Single replacements in a minibinder against a Pseudonocardiaceae PH domain protein

The target was a PH (Pleckstrin Homology) domain-containing protein from Pseudonocardiaceae.

Target sequence: MATVEVDRRAVRVLLKPWERPFAGGRARLVLAREVITKVQRVNRPTRAAAAPGGRAGLLVTGVLKLGRWGIGTGTSRFVSVRRWMPAIRLVVDRETAGELGYDELLISTKDVDELIAALGSASVPESG

Starting binder sequence: GESEAELKALAKEAVEEMSDREKAAIRRIVRAGRVGVFEMEDNEDNVYVFVANNNPAFYIFFHYELQFLQQ

Computed backbone of the complex, before any changes:
């Protein structure tokens, strides 16, 4: 399962060897903290509403998703999620999204609330 | 690229990395005979194993490893 690490400079999504073919062969996705424009907790990340649109990746219905979601919607998402684990949603600025190949990341991880706190409220929308 | 043997090992690691809860859910799906390749939306009341990927060699080996969960 992918792991998410946050430090003062960056967010790193670390992929296991078997996961890398679903991220273009990359061992990690690295984002500077300043390019993240929104951070959100997602409690039901395997639901279709969490990542709408077509997919290119692995789906085990109701259990896991891994790969690219959003085909046909104009928004590309890297998705690495498990049914019983909340996910962090990271929205990436337009310039970085072009280089990375994804507009958003949706990643199940053990420490979603800690990661959100570490990224601070500046990247989280105020309005409900 | 990856050899066939490497892809088999990666698919085995993917299945073995699943939690006990995930494996139990998959065993129920496999026992019900709902394993295959088709396009389907998520349904919380009905759990289907569905694989659509751009990596067909990995999918073949992953699907094969899922069959061992029937036991």
């Amino acid at each position: 399962m992918a792991t998410v690490e946050v430090d003062r400079r960056a967010v790193r999504v670390l992929l296991k060897p078997w996961e890398r073919p679903f991220a273009g062969g990359r061992a990690r996705l690295v984002l500077a903290r300043e390019v993240i424009t929104k951070v959100q907790r997602v409690n039901r990340p395997t639901r279709a509403a969490a990542a709408p649109g077509g997919r290119a990746g692995l789906l085990v219905t109701g259990v896991l998703k891994l790969g690219r979601w959003g085909i046909g919607t104009g928004t590309s998402r890297f998705v690495s999620v498990r049914r019983w684990m909340p996910a962090i949603r990271l929205v990436v600025d337009r310039e970085t999204a072009g280089e990375l190949g994804y507009d958003e990341l949706l990643i199940s991880t053990k420490d979603v609330d800690e990661l959100i706190a570490a990224l601070g409220s500046a990247s989280v929308p105020e309005s409900g | 690229g990856e050899s066939e043997a490497e892809l088999k090992a990666l698919a085995k690691e993917a299945v073995e990395e699943m939690s006990d809860r995930e494996k139990a859910a998959i065993r129920r799906i496999v026992r019900a005979g709902r394993v295959g390749v088709f396009e389907m939306e998520d349904n919380e009341d009905n759990v289907y194993v569905f694989v659509a990927n751009n990596n067909p060699a990995f999918y073949i080996f992953f699907h094969y490893e899922l069959q061992f969960l029937q036991q």

All structures here were predictions, and each effect on binding was computed from the modelled interface rather than measured.

The first design carried R21W, in the binder's second helix, and ranked lower than the starting sequence. Arg21 had rested against the target's Trp84, whereas the tryptophan could not be placed with confidence. An aromatic pair may look attractive, but the flexible arginine perhaps fitted this spot more easily. The start remained the parent, meaning the best design so far, on which the next replacement was made.

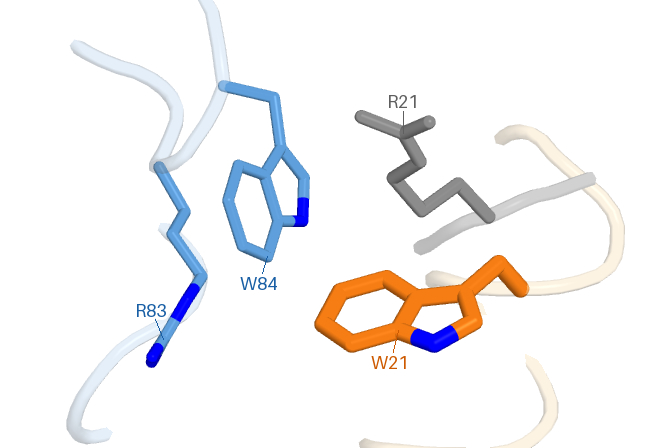
R21W beside the target's Arg83 and Trp84, with the old side chain in gray, the new one in orange and target residues in blue. Dashes in these pictures mark polar contacts in a single prediction; only those that persist from model to model count as bonds in the text.

V47P, in the loop before the binder's first strand, ranked far higher and became the parent. Valine had only grazed the target's Thr61, Gly62 and Arg83, and proline just brushed Thr61. The gains came nearby: binder Asp42 settled against target Ala48 and Leu59, and binder Glu44 hydrogen-bonded to target Thr46, although the binder's Ile26 and Phe62 lost some packing. Proline restricts the backbone, so it probably helped by shaping the loop to present its neighbours.

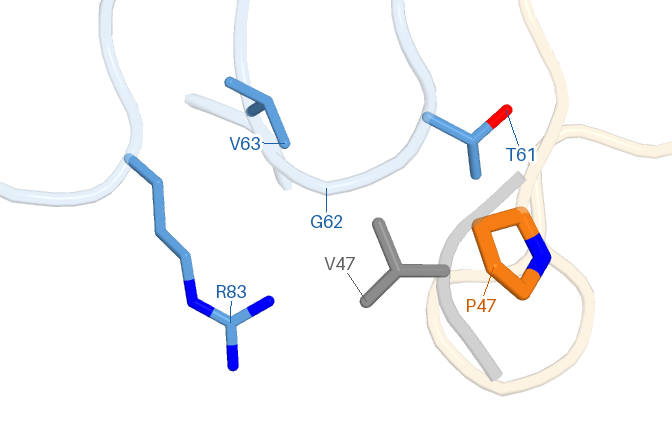
V47P with the target's Thr61, Gly62, Val63 and Arg83.

With E17R in the first helix, the design ranked far lower and was dropped. Glu17 had hydrogen-bonded to the target's Trp18 and Met1 backbone, packed against both residues, and formed a salt bridge with target Arg82. Arginine kept only a glancing contact with Trp18. Reversing the charge removed an acid from beside the target's Glu19, but that relief seemed worth much less than the lost polar network.

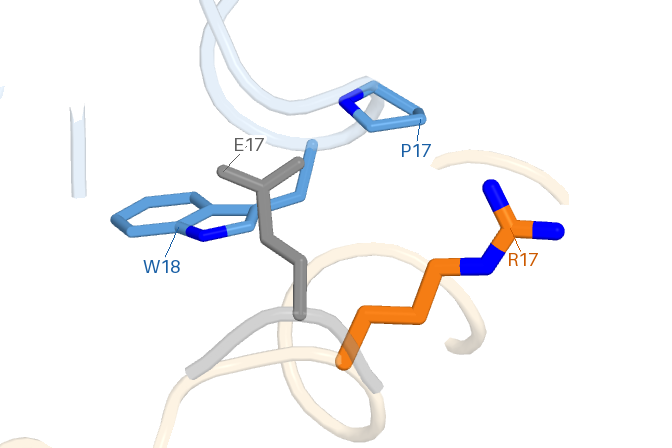
E17R near the target's Pro17 and Trp18, with the old binder laid onto the new pose.

E13V, a turn earlier in that helix, ranked lower than the parent. Glu13 had lain against the target's Trp18, which the shorter valine hardly reached. Binder Glu17 also lost its packing on target Met1 and Trp18, and new contacts elsewhere did not compensate. Reach may have mattered here, as may the poor fit of a beta-branched residue in a helix.

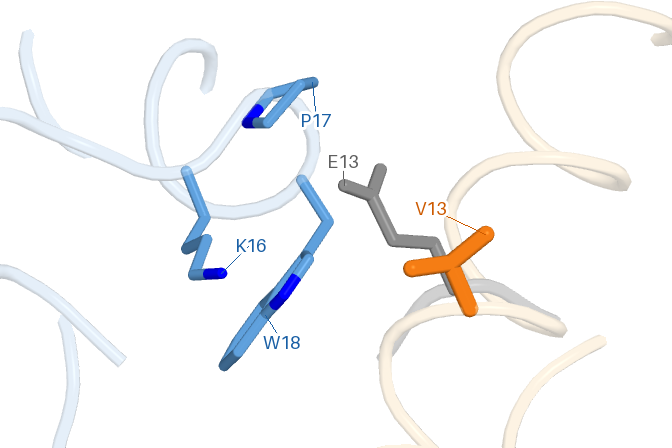
E13V with the target's Lys16, Pro17 and Trp18.

The replacement M18L, in the loop between the first two helices, left the ranking about the same. Methionine had packed against the target's Leu64, while leucine only skimmed Leu64 and Arg82. Added packing by the binder's Ile26, Pro47 and Phe50 may have offset this and the loss of the hydrogen bond from its Glu44. The parent kept Met18.

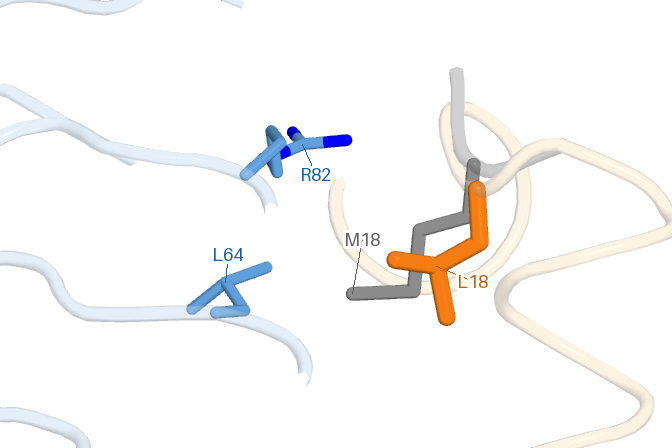
M18L beside the target's Leu64 and Arg82.

E17D ranked higher and was carried forward. Aspartate preserved the hydrogen bonds to the target's Met1 and Trp18 and the salt bridge to its Arg82, while adding a salt bridge to Lys16 and a backbone hydrogen bond to Arg82. Binder Glu13 also gained a hydrogen bond to the backbone of target Trp18. Taken with E17R, this suggested that the site preferred an acid despite the nearby target Glu19, and that the shorter acid fitted better.

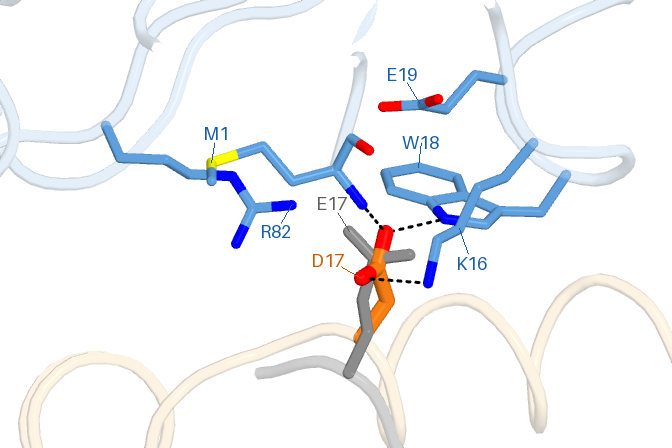
E17D among the target's Met1, Lys16, Trp18, Glu19 and Arg82.

Near the binder's N terminus, E2Y gave a design that ranked higher and took over as parent. Glu2 had made no consistent contact, but tyrosine lay against the target's Pro21, a common pairing of an aromatic ring with proline. Binder Phe58 also reached Pro21, and binder Phe61 met target Trp18 and Phe22. Better coverage of this hydrophobic patch plausibly outweighed the losses, which included a salt bridge between binder Glu44 and target Arg83.

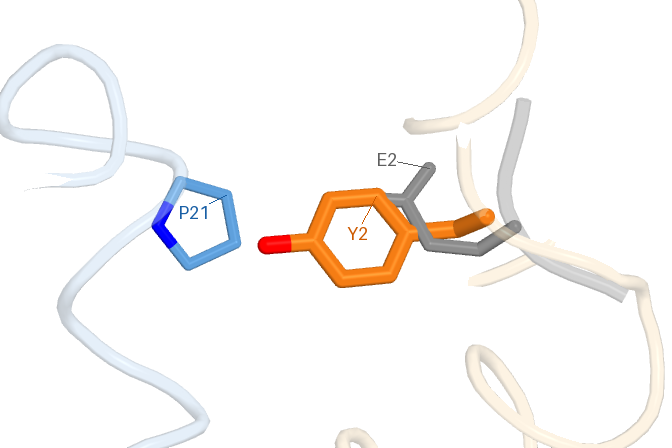
E2Y next to the target's Pro21.

N53G, in the loop after the first strand, ranked higher and was kept. Asparagine had no stable contact in the parent, and glycine made only a marginal one with the target's Ala56. Binder Phe58, however, now packed against target Gly57. Glycine may have eased the turn or made room for that ring, though the contacts alone did not settle the reason.

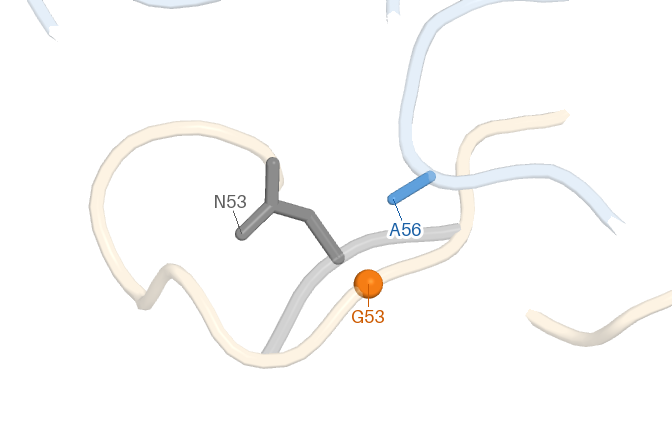
N53G near the target's Ala56.

The design with Y2H ranked far lower, so Tyr2 stayed. Histidine scarcely met the target's Pro21, and binder Ile26 and Pro47 lost their packing on target Val63 and Thr61, respectively. The salt bridge from binder Glu44 to target Arg83 returned without rescuing the design. The smaller, more polar ring was probably a poorer cover for the proline.

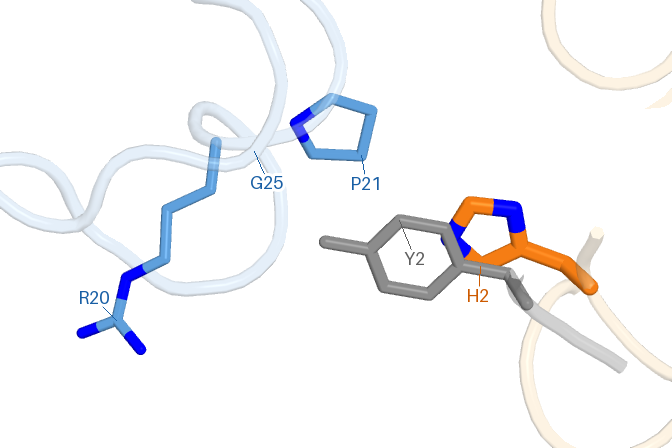
Y2H with the target's Arg20, Pro21 and Gly25.

E13R ranked about level with the parent and was not adopted. Arginine packed against the target's Pro17 and Trp18 as glutamate had, although the hydrogen bond to the Trp18 backbone disappeared, along with some of binder Asp17's hydrogen bonds. Set beside E13V, this implied that a long side chain mattered more at position 13 than the sign of its charge.

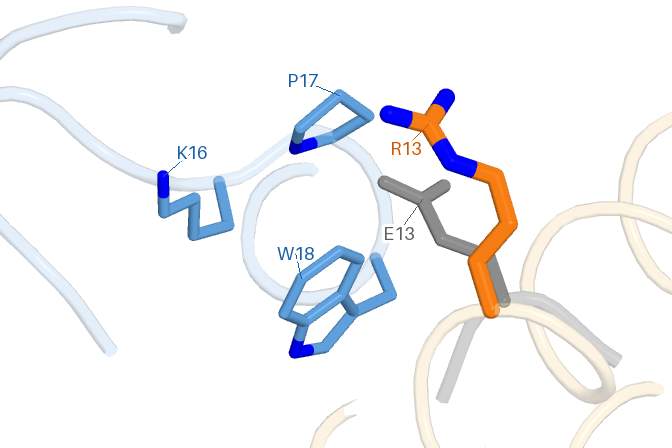
E13R beside the target's Lys16, Pro17 and Trp18.

Lengthening a loop acid with D42E sent the design far lower in rank, and the parent stood. Both residues packed against the target's Ala48 and Leu59 and formed a salt bridge with its Lys65. The only contact lost was between binder Phe58 and target Gly57, which hardly explained so large a drop. The extra methylene might have strained the loop.

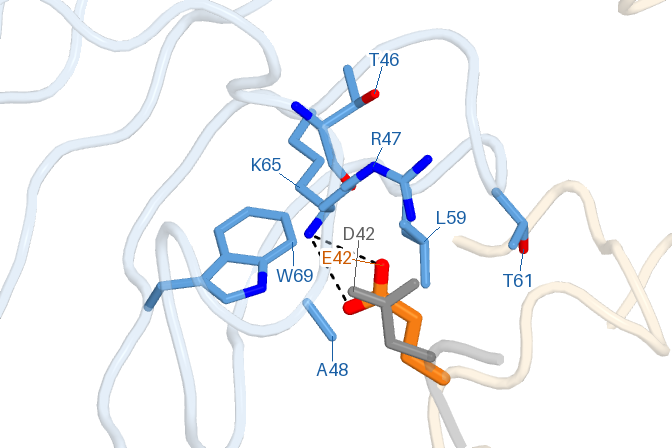
D42E with target residues including Ala48, Leu59 and Lys65.

L10Y, in the first helix, made essentially no difference to the ranking. Leucine already sat against the target's Pro17 and Trp18, and tyrosine kept both contacts while extending to Pro21. That addition may have been redundant with binder Tyr2 already there. Leu10 was retained.

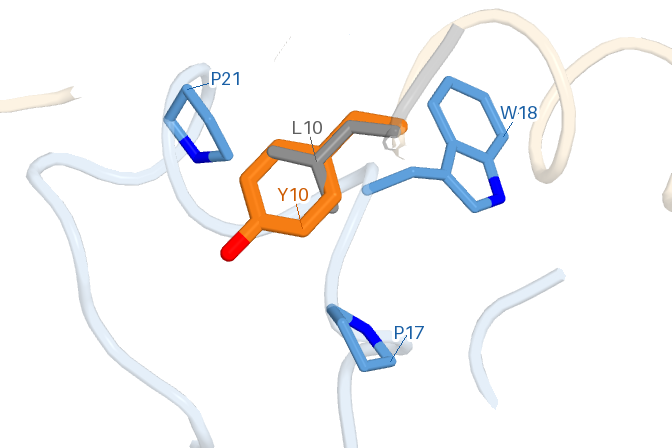
L10Y with the target's Pro17, Trp18 and Pro21.

In the first strand, F50T ranked higher and became the parent. Phenylalanine had packed against the target's Arg55 and Leu59. Threonine gave up that packing, kept the backbone pairing with Leu59 and hydrogen-bonded to Arg55, while binder Glu39 gained a hydrogen bond to that arginine's backbone. A small polar residue that favors strands apparently suited this charged neighbour better than a large ring did.

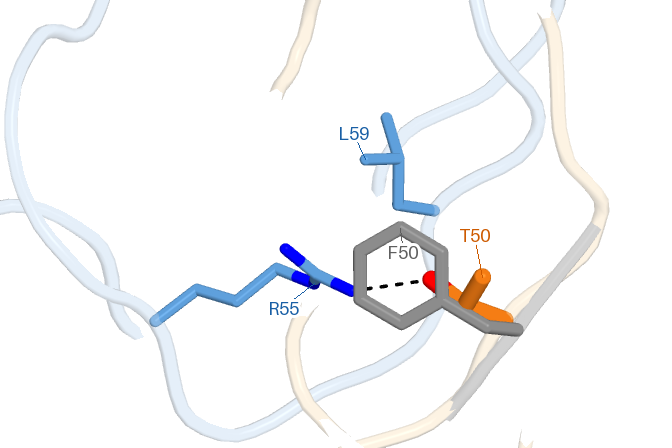
F50T beside the target's Arg55 and Leu59.

E22F, in the second helix, ranked far lower and was set aside. Glu22 had packed against the target's Val63, Arg82 and Trp84 and formed a salt bridge with Arg82. Phenylalanine kept the packing and added Leu64, but could not pair with the charge. Binder Asp17 also lost its hydrogen bonds to target Met1 and Trp18, suggesting that the ring disturbed the adjoining polar network.

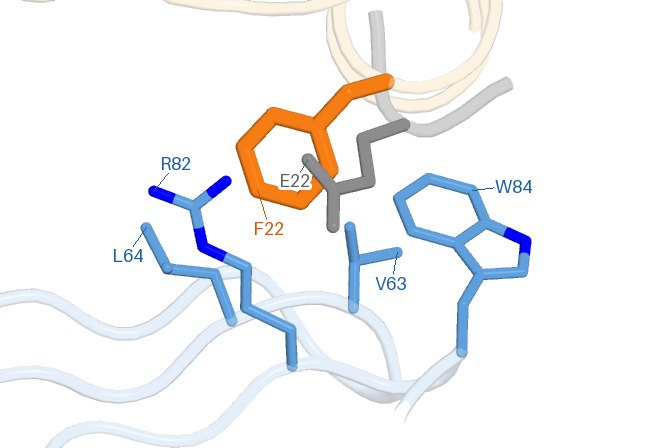
E22F among the target's Val63, Leu64, Arg82 and Trp84.

Reversing the same charge with E22K produced a design that ranked lower than the parent. Lysine touched only the target's Leu64, giving up glutamate's salt bridge and packing, and binder Asp17 lost hydrogen bonds to target Trp18 and Arg82. Both replacements thus pointed to a need for an acid facing Arg82, and Glu22 stayed.

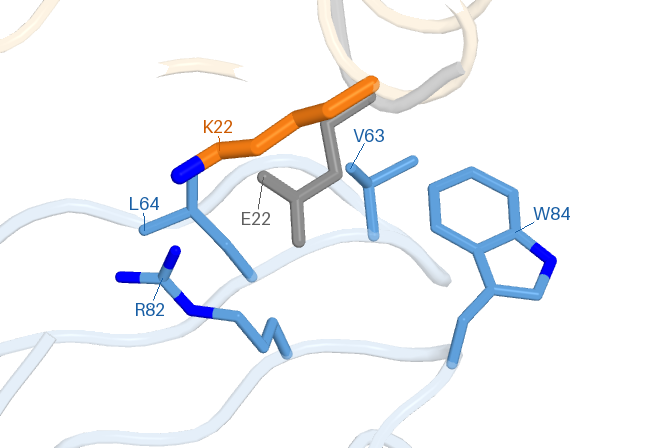
E22K among the target's Val63, Leu64, Arg82 and Trp84.

The loop replacement E39D ranked about the same as the parent and was not carried forward. Glutamate's hydrogen bond to the backbone of target Arg55 gave way to a salt bridge with its side chain. The backbone of binder Phe38 gained a hydrogen bond to that arginine, while binder Thr50 lost its own, which looked like an even trade.

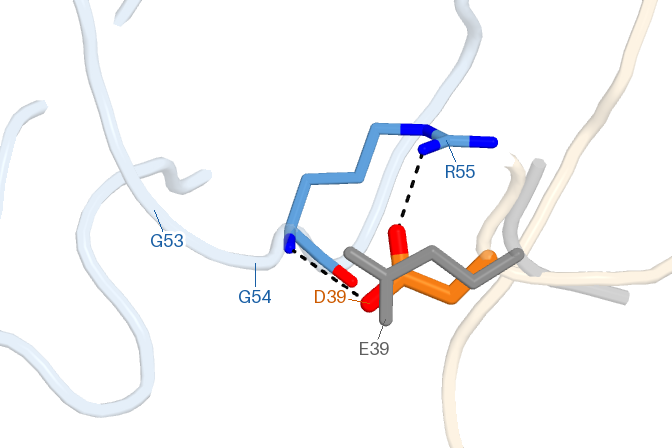
E39D with the target's Gly53, Gly54 and Arg55.

The best design overall combined V47P, E17D, E2Y, N53G and F50T. It ranked far higher than the start, and its interface was predicted with confidence.

Final binder sequence: GYSEAELKALAKEAVEDMSDREKAAIRRIVRAGRVGVFEMEDNEDNPYVTVAGNNPAFYIFFHYELQFLQQ

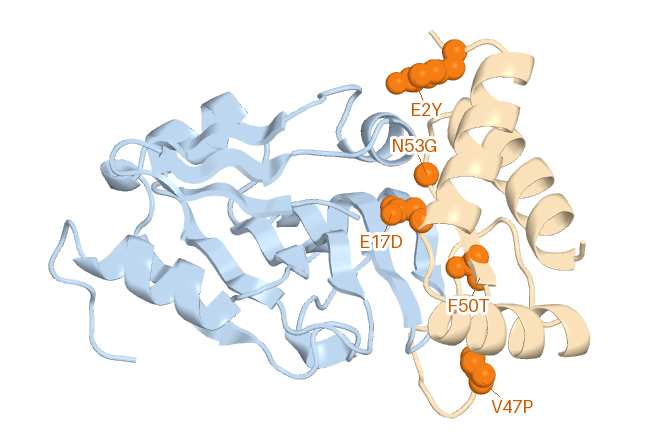
The final complex, with the target in pale blue, the binder in pale orange and the side chains that differ from the start as orange spheres.

Overall, the predictions favored a binder that paired its backbone at positions 48, 50 and 52 with the target's Thr61, Leu59 and Gly57. Around that pairing they preferred proline at binder position 47 and glycine at 53, probably for loop shape, and a small hydrogen-bonding threonine at 50, facing target Arg55. They also favored hydrophobic cover for the target's Pro17, Trp18, Pro21 and Phe22, supplied by the binder's Tyr2, Phe58 and Phe61, leucine or tyrosine at 10, and a long side chain at 13.

Against the target's basic residues, the predictions favored acids: the binder's Asp17 and Glu22 at Arg82, its Asp42 at Lys65, and either acid at position 39 near Arg55. The choices to avoid in the binder were a positive charge at 17 or 22, a bulky aromatic at 21 or 22, valine at 13, histidine at 2 and the longer glutamate at 42.